# Swapping side chains on a minibinder for a bacterial TNase-like protein

The target is a bacterial protein containing a TNase-like domain, a fold named for staphylococcal thermonuclease. The site examined here spans several strands and neighbouring loops, with a mix of charged, polar and aromatic residues.

Target sequence: MSFKVTEVIDGDTFKVTPNWEWKGQSGDTVRPNGYDTPEKGDRGYDQATTKLRNLILGKEIELKNAITFTYGRLLCDVYINGKNLKDYFPEYQ

The starting binder was an 85-residue miniprotein that met this site with its strands, a helix and loops.

Starting sequence: QPSMTTDRVSEVKKASDGTTTRIFRMTFENLSPDEAKKTIEEAKTASPDDLDFKVDPDAKLTATTTIKLSEDGKTLTTEHIYIIQ

Computed backbone of the complex, before any changes:
Amino acid sequence: MSFKVTEVIDGDTFKVTPNWEWKGQSGDTVRPNGYDTPEKGDRGYDQATTKLRNLILGKEIELKNAITFTYGRLLCDVYINGKNLKDYFPEYQ
Amino acid sequence: QPSMTTDRVSEVKKASDGTTTRIFRMTFENLSPDEAKKTIEEAKTASPDDLDFKVDPDAKLTATTTIKLSEDGKTLTTEHIYIIQ
């Protein structure tokens, strides 16, 4: 199912519309599986956040292989243009 | 029934002595009773990993967590304050 990215929170967290649904739960926040970017206040935060925003903001994506939903975020594989999002971030694997 | 939504705001303050304070504030809206119960338990046990930040294993970490549920049970706010020395 395709989703539109409505907001990029940081380099590995973003929001979508419509809300995803998984195992009787739903929400708007996604954490892509497979990479981990710097946090606010750490070196590289702005670069990683800008990179994700440039790649996916306002774009259609697919969510696949949901793993868990914890503390407001769905951990799953994310595909854009048929490519797993983690593969755009080899420096953060 | 509208779906659960999440908002997350973070702050970081770095003192001249090397002490770092990280504050995470989250607001969860449109919670069902089961979602509220689950999210409260997750907030009580949240680790730096659950908040997607890393702590130097040699650092001294002090954590304070505040959890507030609205009277109608549908809005949850949490605040995590980490002092990292």
């Amino acid at each position: 199912m395709s989703f539109k990215v409505t907001e990029v929170i940081d380099g590995d967290t973003f929001k979508v519309t419509p809300n995803w649904e998984w195992k009787g739960q739903s929400g708007d926040t996604v954490r892509p599986n497979g990479y981990d970017t710097p946090e606010k206040g750490d070196r590289g935060y702005d670069q990683a956040t800008t990179k994700l925003r440039n790649l996916i903001l306002g774009k259609e994506i697919e969510l696949k292989n949901a793993i868990t939903f914890t503390y407001g975020r769905l951990l799953c594989d994310v595909y854009i243009n048929g490519k797993n999002l983690k593969d755009y971030f080899p420096e953060y694997q | 029934q509208p779906s659960m939504t999440t908002d997350r705001v973070s702050e970081v303050k770095k003192a001249s002595d090397g002490t770092t304070t990280r504050i995470f504030r989250m607001t969860f809206e449109n919670l069902s009773p089961d979602e509220a119960k689950k999210t409260i338990e997750e907030a009580k046990t949240a680790s730096p990993d659950d908040l997607d930040f890393k702590v130097d294993p040699d650092a001294k970490l002090t954590a304070t967590t505040t959890i507030k549920l609205s009277e109608d049970g549908k809005t949850l706010t949490t605040e995590h304050i980490y002092i990292i020395q």

All structures and changes in binding described here were computed, and none were measured at the bench. Each candidate carried one swap in the binder and was compared with the template, the best design up to that point.

## E35M

The E35M candidate came out ahead in the prediction and became the template. On the binder's helix, glutamate had only grazed the target's S26, whereas methionine lay against the target's Q25 and F69. A flexible, nonpolar side chain suits an aromatic neighbour, so the gain probably came from covering surface that glutamate had left unused.

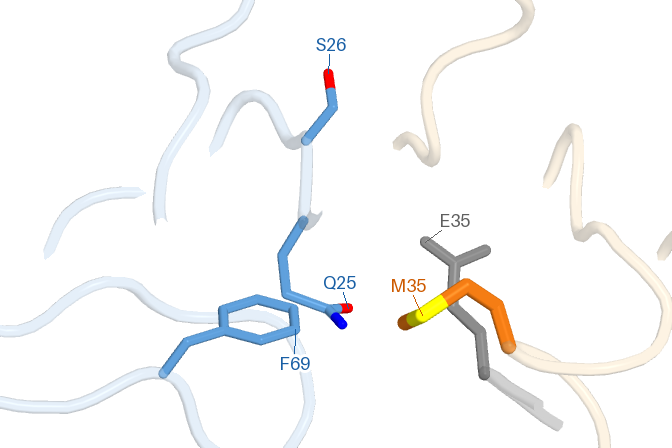
E35M beside the target's Q25, S26 and F69, with the old side chain in gray, the new one in orange and target residues in blue. In every panel, a dashed line is a polar contact in that particular model; the text goes by what most predictions agree on, which may be fewer bonds.

## M4P

Predicted affinity was essentially unchanged by M4P, and the template stayed. In the binder's first strand, M4 had rested against the target's F69 and hydrogen-bonded through its backbone to the target's N19. Proline kept that bond and leaned on the target's S26 instead. Elsewhere, the binder's T6 and F28 picked up contacts with the target's G72, and its R8 gained a salt bridge to the target's E39. These gains may have offset the loss at F69.

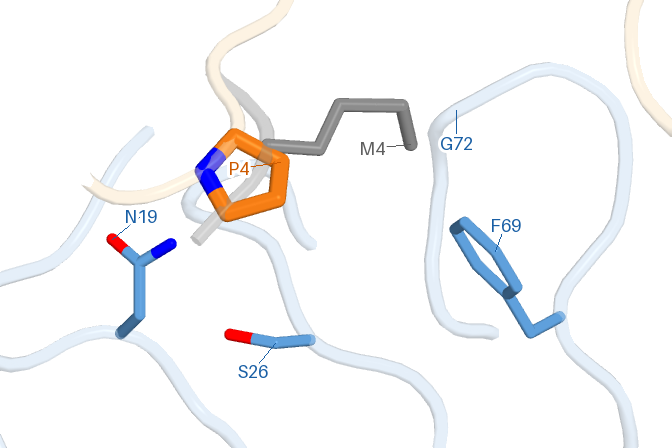
M4P with the target's N19, S26, F69 and G72.

## S3G

S3G was predicted to improve binding and was carried forward. Serine and glycine alike, in the loop before the first strand, only brushed the target's N19 and S26, but their neighbours shifted. The binder's M4 traded its bond to N19 for a backbone-to-backbone hydrogen bond with the target's D28, while its T6 settled against the target's G72 and bonded to that residue's backbone.

Farther along, the binder's V12 lost contact with the target's K40, and its K14 lost a salt bridge to the target's D42. Glycine's flexibility may have let the start of the strand pair more comfortably with the target, outweighing those losses.

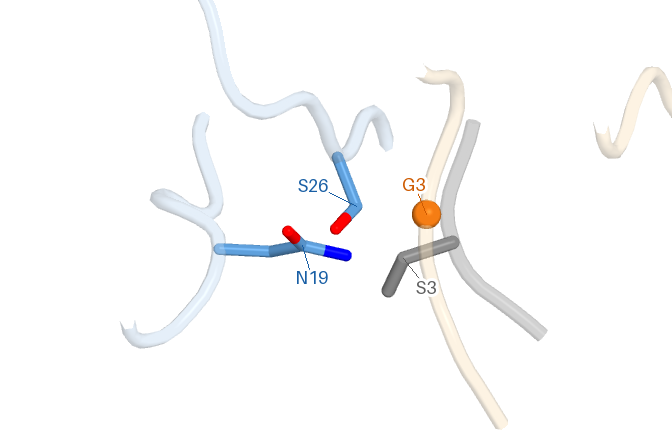
S3G near the target's N19 and S26.

## T6R

With T6R, predicted affinity fell sharply, and the swap was dropped. The first-strand threonine had bonded through its backbone to the target's K15 and D28, and through its side chain to the backbone of the target's G72. Arginine kept the K15 bond and found the backbone of the target's Y71, but lost the D28 and G72 bonds. It also pressed against the target's R73, so both bulk and repulsion between positive charges plausibly counted against it.

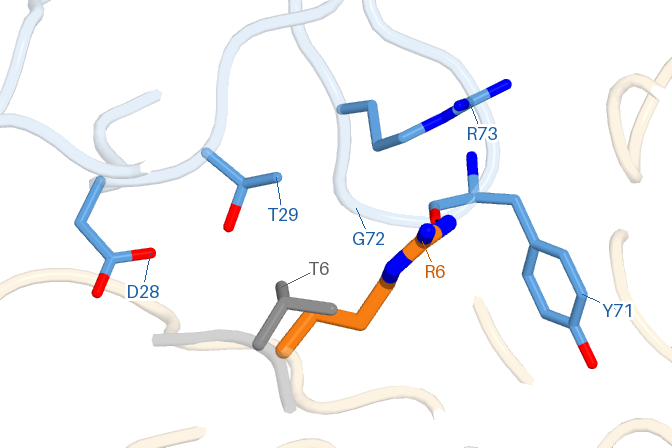
T6R among the target's D28, T29, Y71, G72 and R73.

## K38F

K38F underperformed badly in silico, leaving the template in place. From the helix, lysine had donated a hydrogen bond to the backbone of the target's F69, something a phenylalanine side chain cannot do. The candidate could not be placed reliably on the target, so its contacts are unknown, but losing that bond is a reasonable suspect.

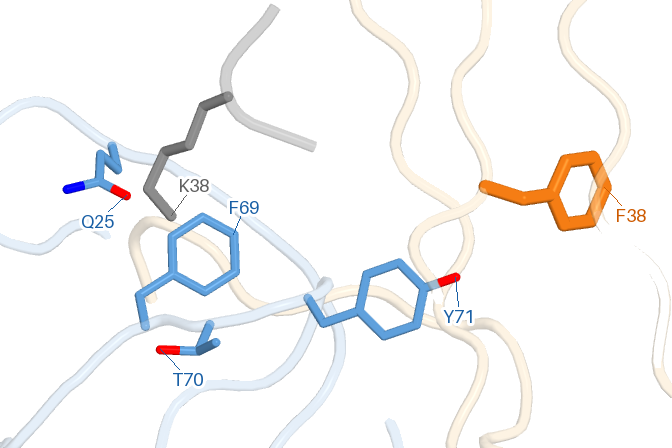
K38F overlaid on the template complex, with the target's Q25, F69, T70 and Y71.

## M4G

The M4G candidate finished far behind in the prediction and was set aside. In this template, M4 paired its backbone with the target's S26 and D28 and rested its side chain on the target's F69. Glycine merely skimmed the target's S26, G27 and D28, and the binder's T6 lost its hold on the target's G72.

Proline had been tolerated on an earlier template without touching F69, so that contact alone is an unlikely explanation. More probably, glycine left this stretch too floppy to stay paired with the target.

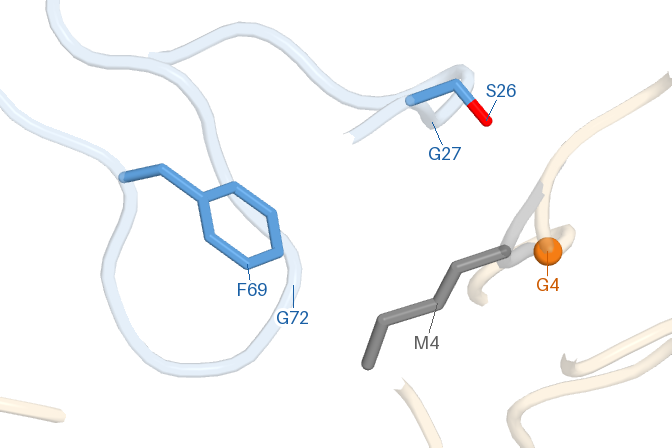
M4G with the target's S26, G27, F69 and G72.

## K14R

K14R made no appreciable difference to predicted affinity and was not adopted. Like lysine, this first-strand arginine hydrogen-bonded to the backbone of the target's G41, and it added a salt bridge to the target's D42. Meanwhile, the binder's S10 lost its backbone bond to the target's K40. The two changes may have cancelled, or the added charge pair may simply have been worth little.

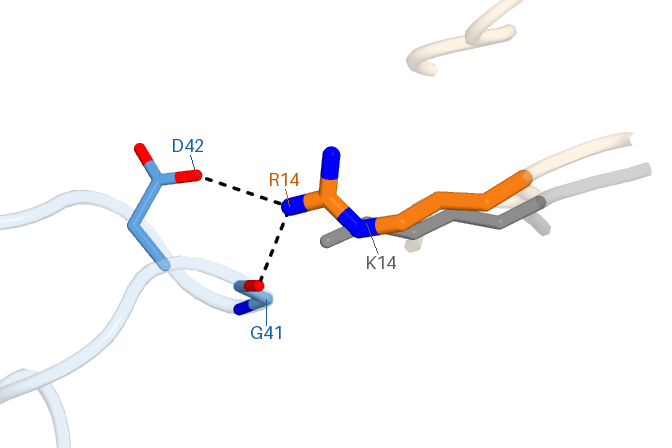
K14R beside the target's G41 and D42.

## T78I

T78I was predicted to impair binding severely, so threonine stayed. From the binder's fourth strand, it had hydrogen-bonded to the target's Y71. Isoleucine still touched the tyrosine but offered no polar group, which likely deprived the tyrosine hydroxyl of a partner. New contacts from the binder's A46 to Y71 and from its K14 to the target's D42 did not compensate, and the binder's D52 moved near the like-charged target residue E39.

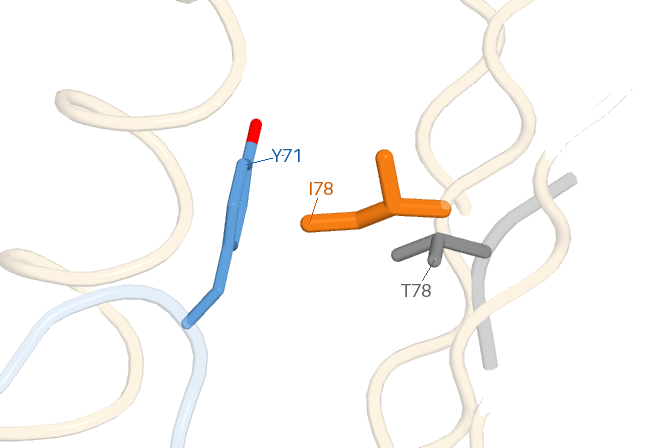
T78I next to the target's Y71.

## V12M

Predicted affinity rose with V12M, which became the new template. Both valine and methionine sat against the target's G41 from the first strand. The binder's S10 lost its backbone bond to the target's K40, and its K14 lost its bond to the backbone of G41. The longer side chain might cover the loop better, but the contacts do not explain the gain.

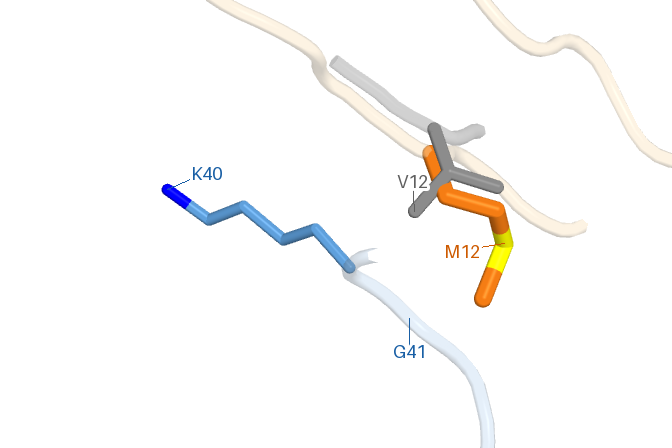
V12M with the target's K40 and G41.

## A43L

A43L came out behind in the prediction and was not kept. On the helix, the small alanine had nestled against the target's Y71. With leucine, the binder adopted a different pose, in which residue 43 met the target's T50. This suggests there was too little room beside the tyrosine for a larger side chain.

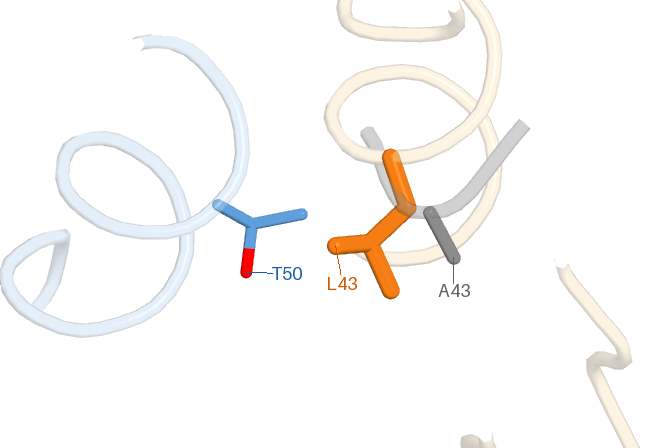
A43L with the two binders superimposed, showing the target's T50.

## T6I

Predicted affinity was much lower with T6I, and the template held. By now, T6 bonded through its backbone to the target's K15, D28 and T29, as well as through its side chain to the backbone of the target's G72. Isoleucine touched T29 and G72 but retained only the K15 bond, and the binder's M4 lost its backbone pairing with D28. Since isoleucine shares threonine's branched shape, the missing hydroxyl and slight extra bulk are the likely culprits.

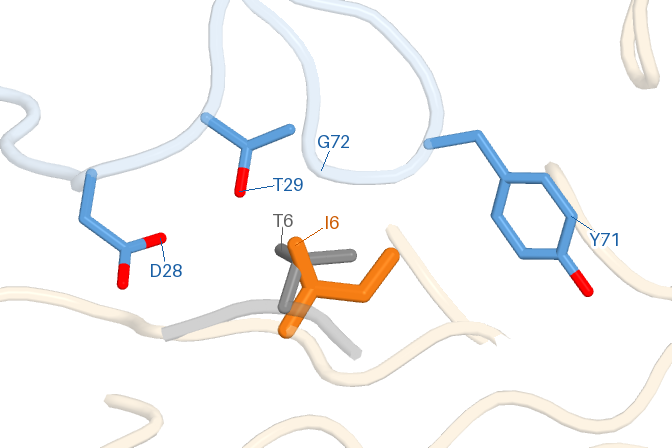
T6I among the target's D28, T29, Y71 and G72.

## A43M

A43M underperformed the template by a wide margin in silico and was discarded. The pose changed again, with methionine meeting the target's Q47 and T50 where alanine had met its Y71. Even a flexible side chain was apparently too big, in keeping with the leucine result.

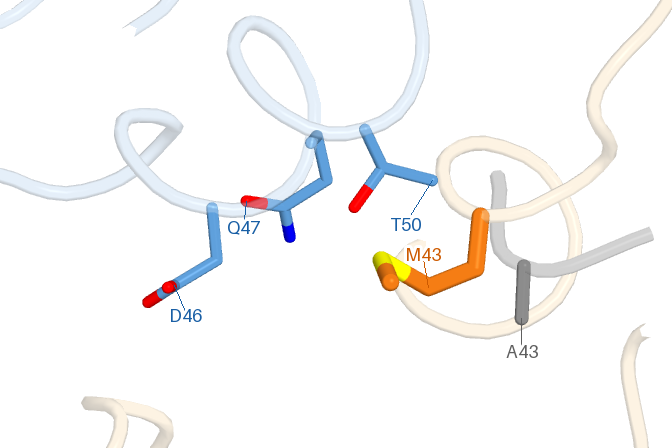
A43M with the two binders superimposed, showing the target's D46, Q47 and T50.

## K38D

K38D brought a steep drop in predicted affinity, so lysine remained. No dependable binding arrangement emerged for this candidate. Aspartate is short and negative, and cannot supply lysine's hydrogen bond to the backbone of the target's F69. Together with phenylalanine, it points to a need for a long hydrogen-bond donor.

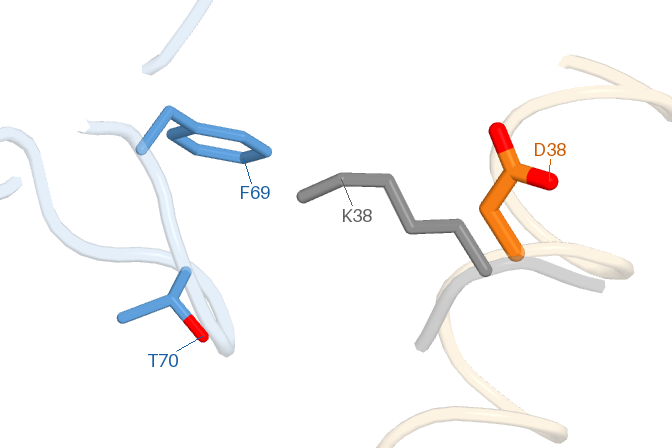
K38D near the target's F69 and T70.

## T6D

The prediction put T6D far behind the template, and it went no further. Its position on the target was too uncertain to read contacts from. Aspartate is small and polar, but it cannot stand in for threonine as a donor to the backbone of the target's G72. That bond was also missing with arginine and isoleucine, which suggests the hydroxyl matters.

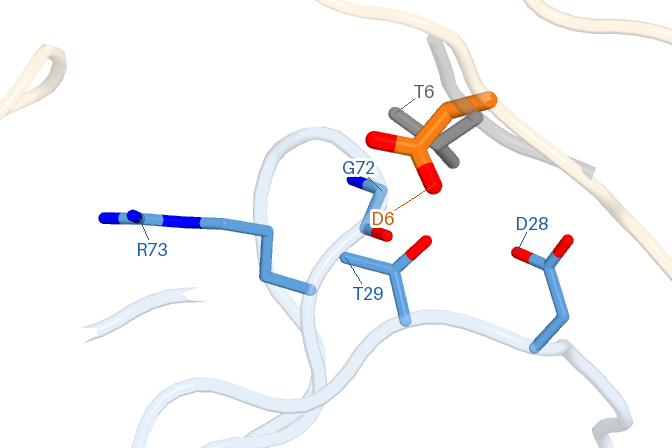
T6D overlaid on the template complex, with the target's D28, T29, G72 and R73.

## E42I

E42I was predicted to weaken binding greatly and was left out. From the helix, glutamate had lain along the target's T70 and Y71 and hydrogen-bonded to the Y71 backbone. Isoleucine kept only nonpolar contact with Y71. The binder's K38 also lost its bond to the backbone of the target's F69, and its S10 lost one to the target's E39. Glutamate probably anchored the helix by accepting a hydrogen bond, which isoleucine cannot do.

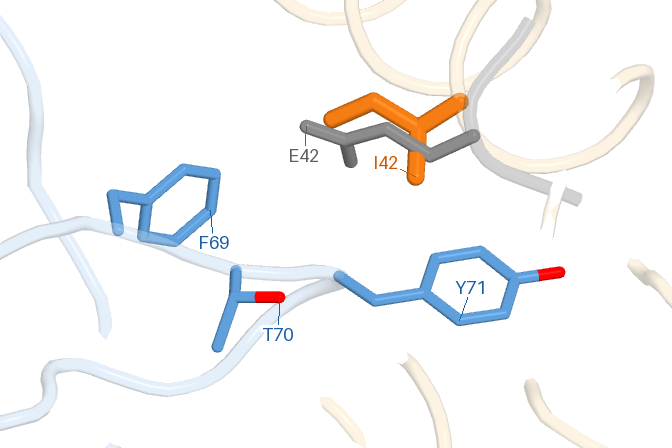
E42I beside the target's F69, T70 and Y71.

## E42R

Predicted affinity was far lower for E42R, and the template was retained. The modelling gave no trustworthy placement for this candidate. Arginine is long and polar, but it donates hydrogen bonds, so it presumably could not replace glutamate as an acceptor at the backbone of the target's Y71.

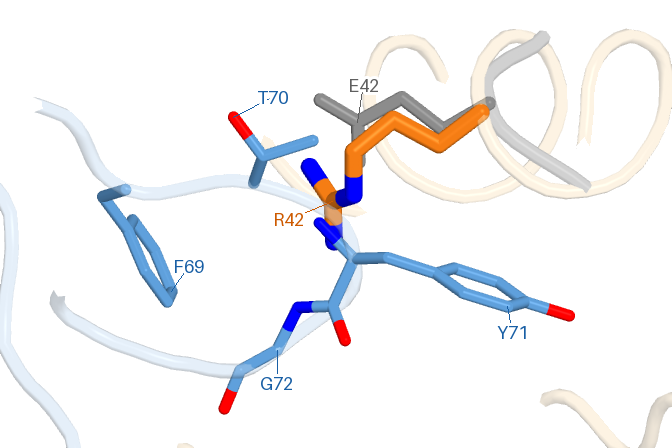
E42R overlaid on the template complex, with the target's F69, T70, Y71 and G72.

## The design with S3G/V12M/E35M

The best design overall combined S3G/V12M/E35M. It came out far ahead of the starting binder in the prediction, with a confidently modelled interface.

Final sequence: QPGMTTDRVSEMKKASDGTTTRIFRMTFENLSPDMAKKTIEEAKTASPDDLDFKVDPDAKLTATTTIKLSEDGKTLTTEHIYIIQ

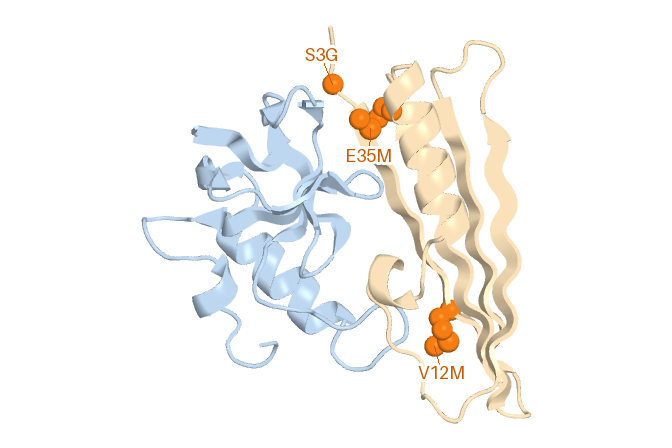
The final complex, with the target in pale blue, the binder in pale orange and the side chains that differ from the start as orange spheres.

## What this target wants from a binder

The predictions favor a close fit around the target's F69 to G72 stretch, above all Y71. The binder's M26, F28, T39, A43 and L51 surrounded that tyrosine, while its T78 and H80 hydrogen-bonded to it. Position 43 was best kept small, and position 78 preferred threonine's hydroxyl to a purely nonpolar side chain.

They also favor polar partners for the backbone of that stretch: a long donor at binder K38, an acceptor at E42 and a compact hydroxyl at T6. Every replacement tried at these positions was predicted to be very costly, whether nonpolar or charged.

In the first strand, the modelled pairing with the target's S26 and D28 benefited from glycine at binder position 3 but suffered with glycine at position 4. Methionine was favored at position 35, against the target's Q25 and F69, and at position 12, over its G41. Salt bridges from the binder's R8, R22 and D52 were present but never probed directly, and adding one at position 14 brought no predicted gain. The changes to avoid are extra bulk at position 43, a slack backbone at position 4 and the loss of hydrogen bonds around the target's Y71.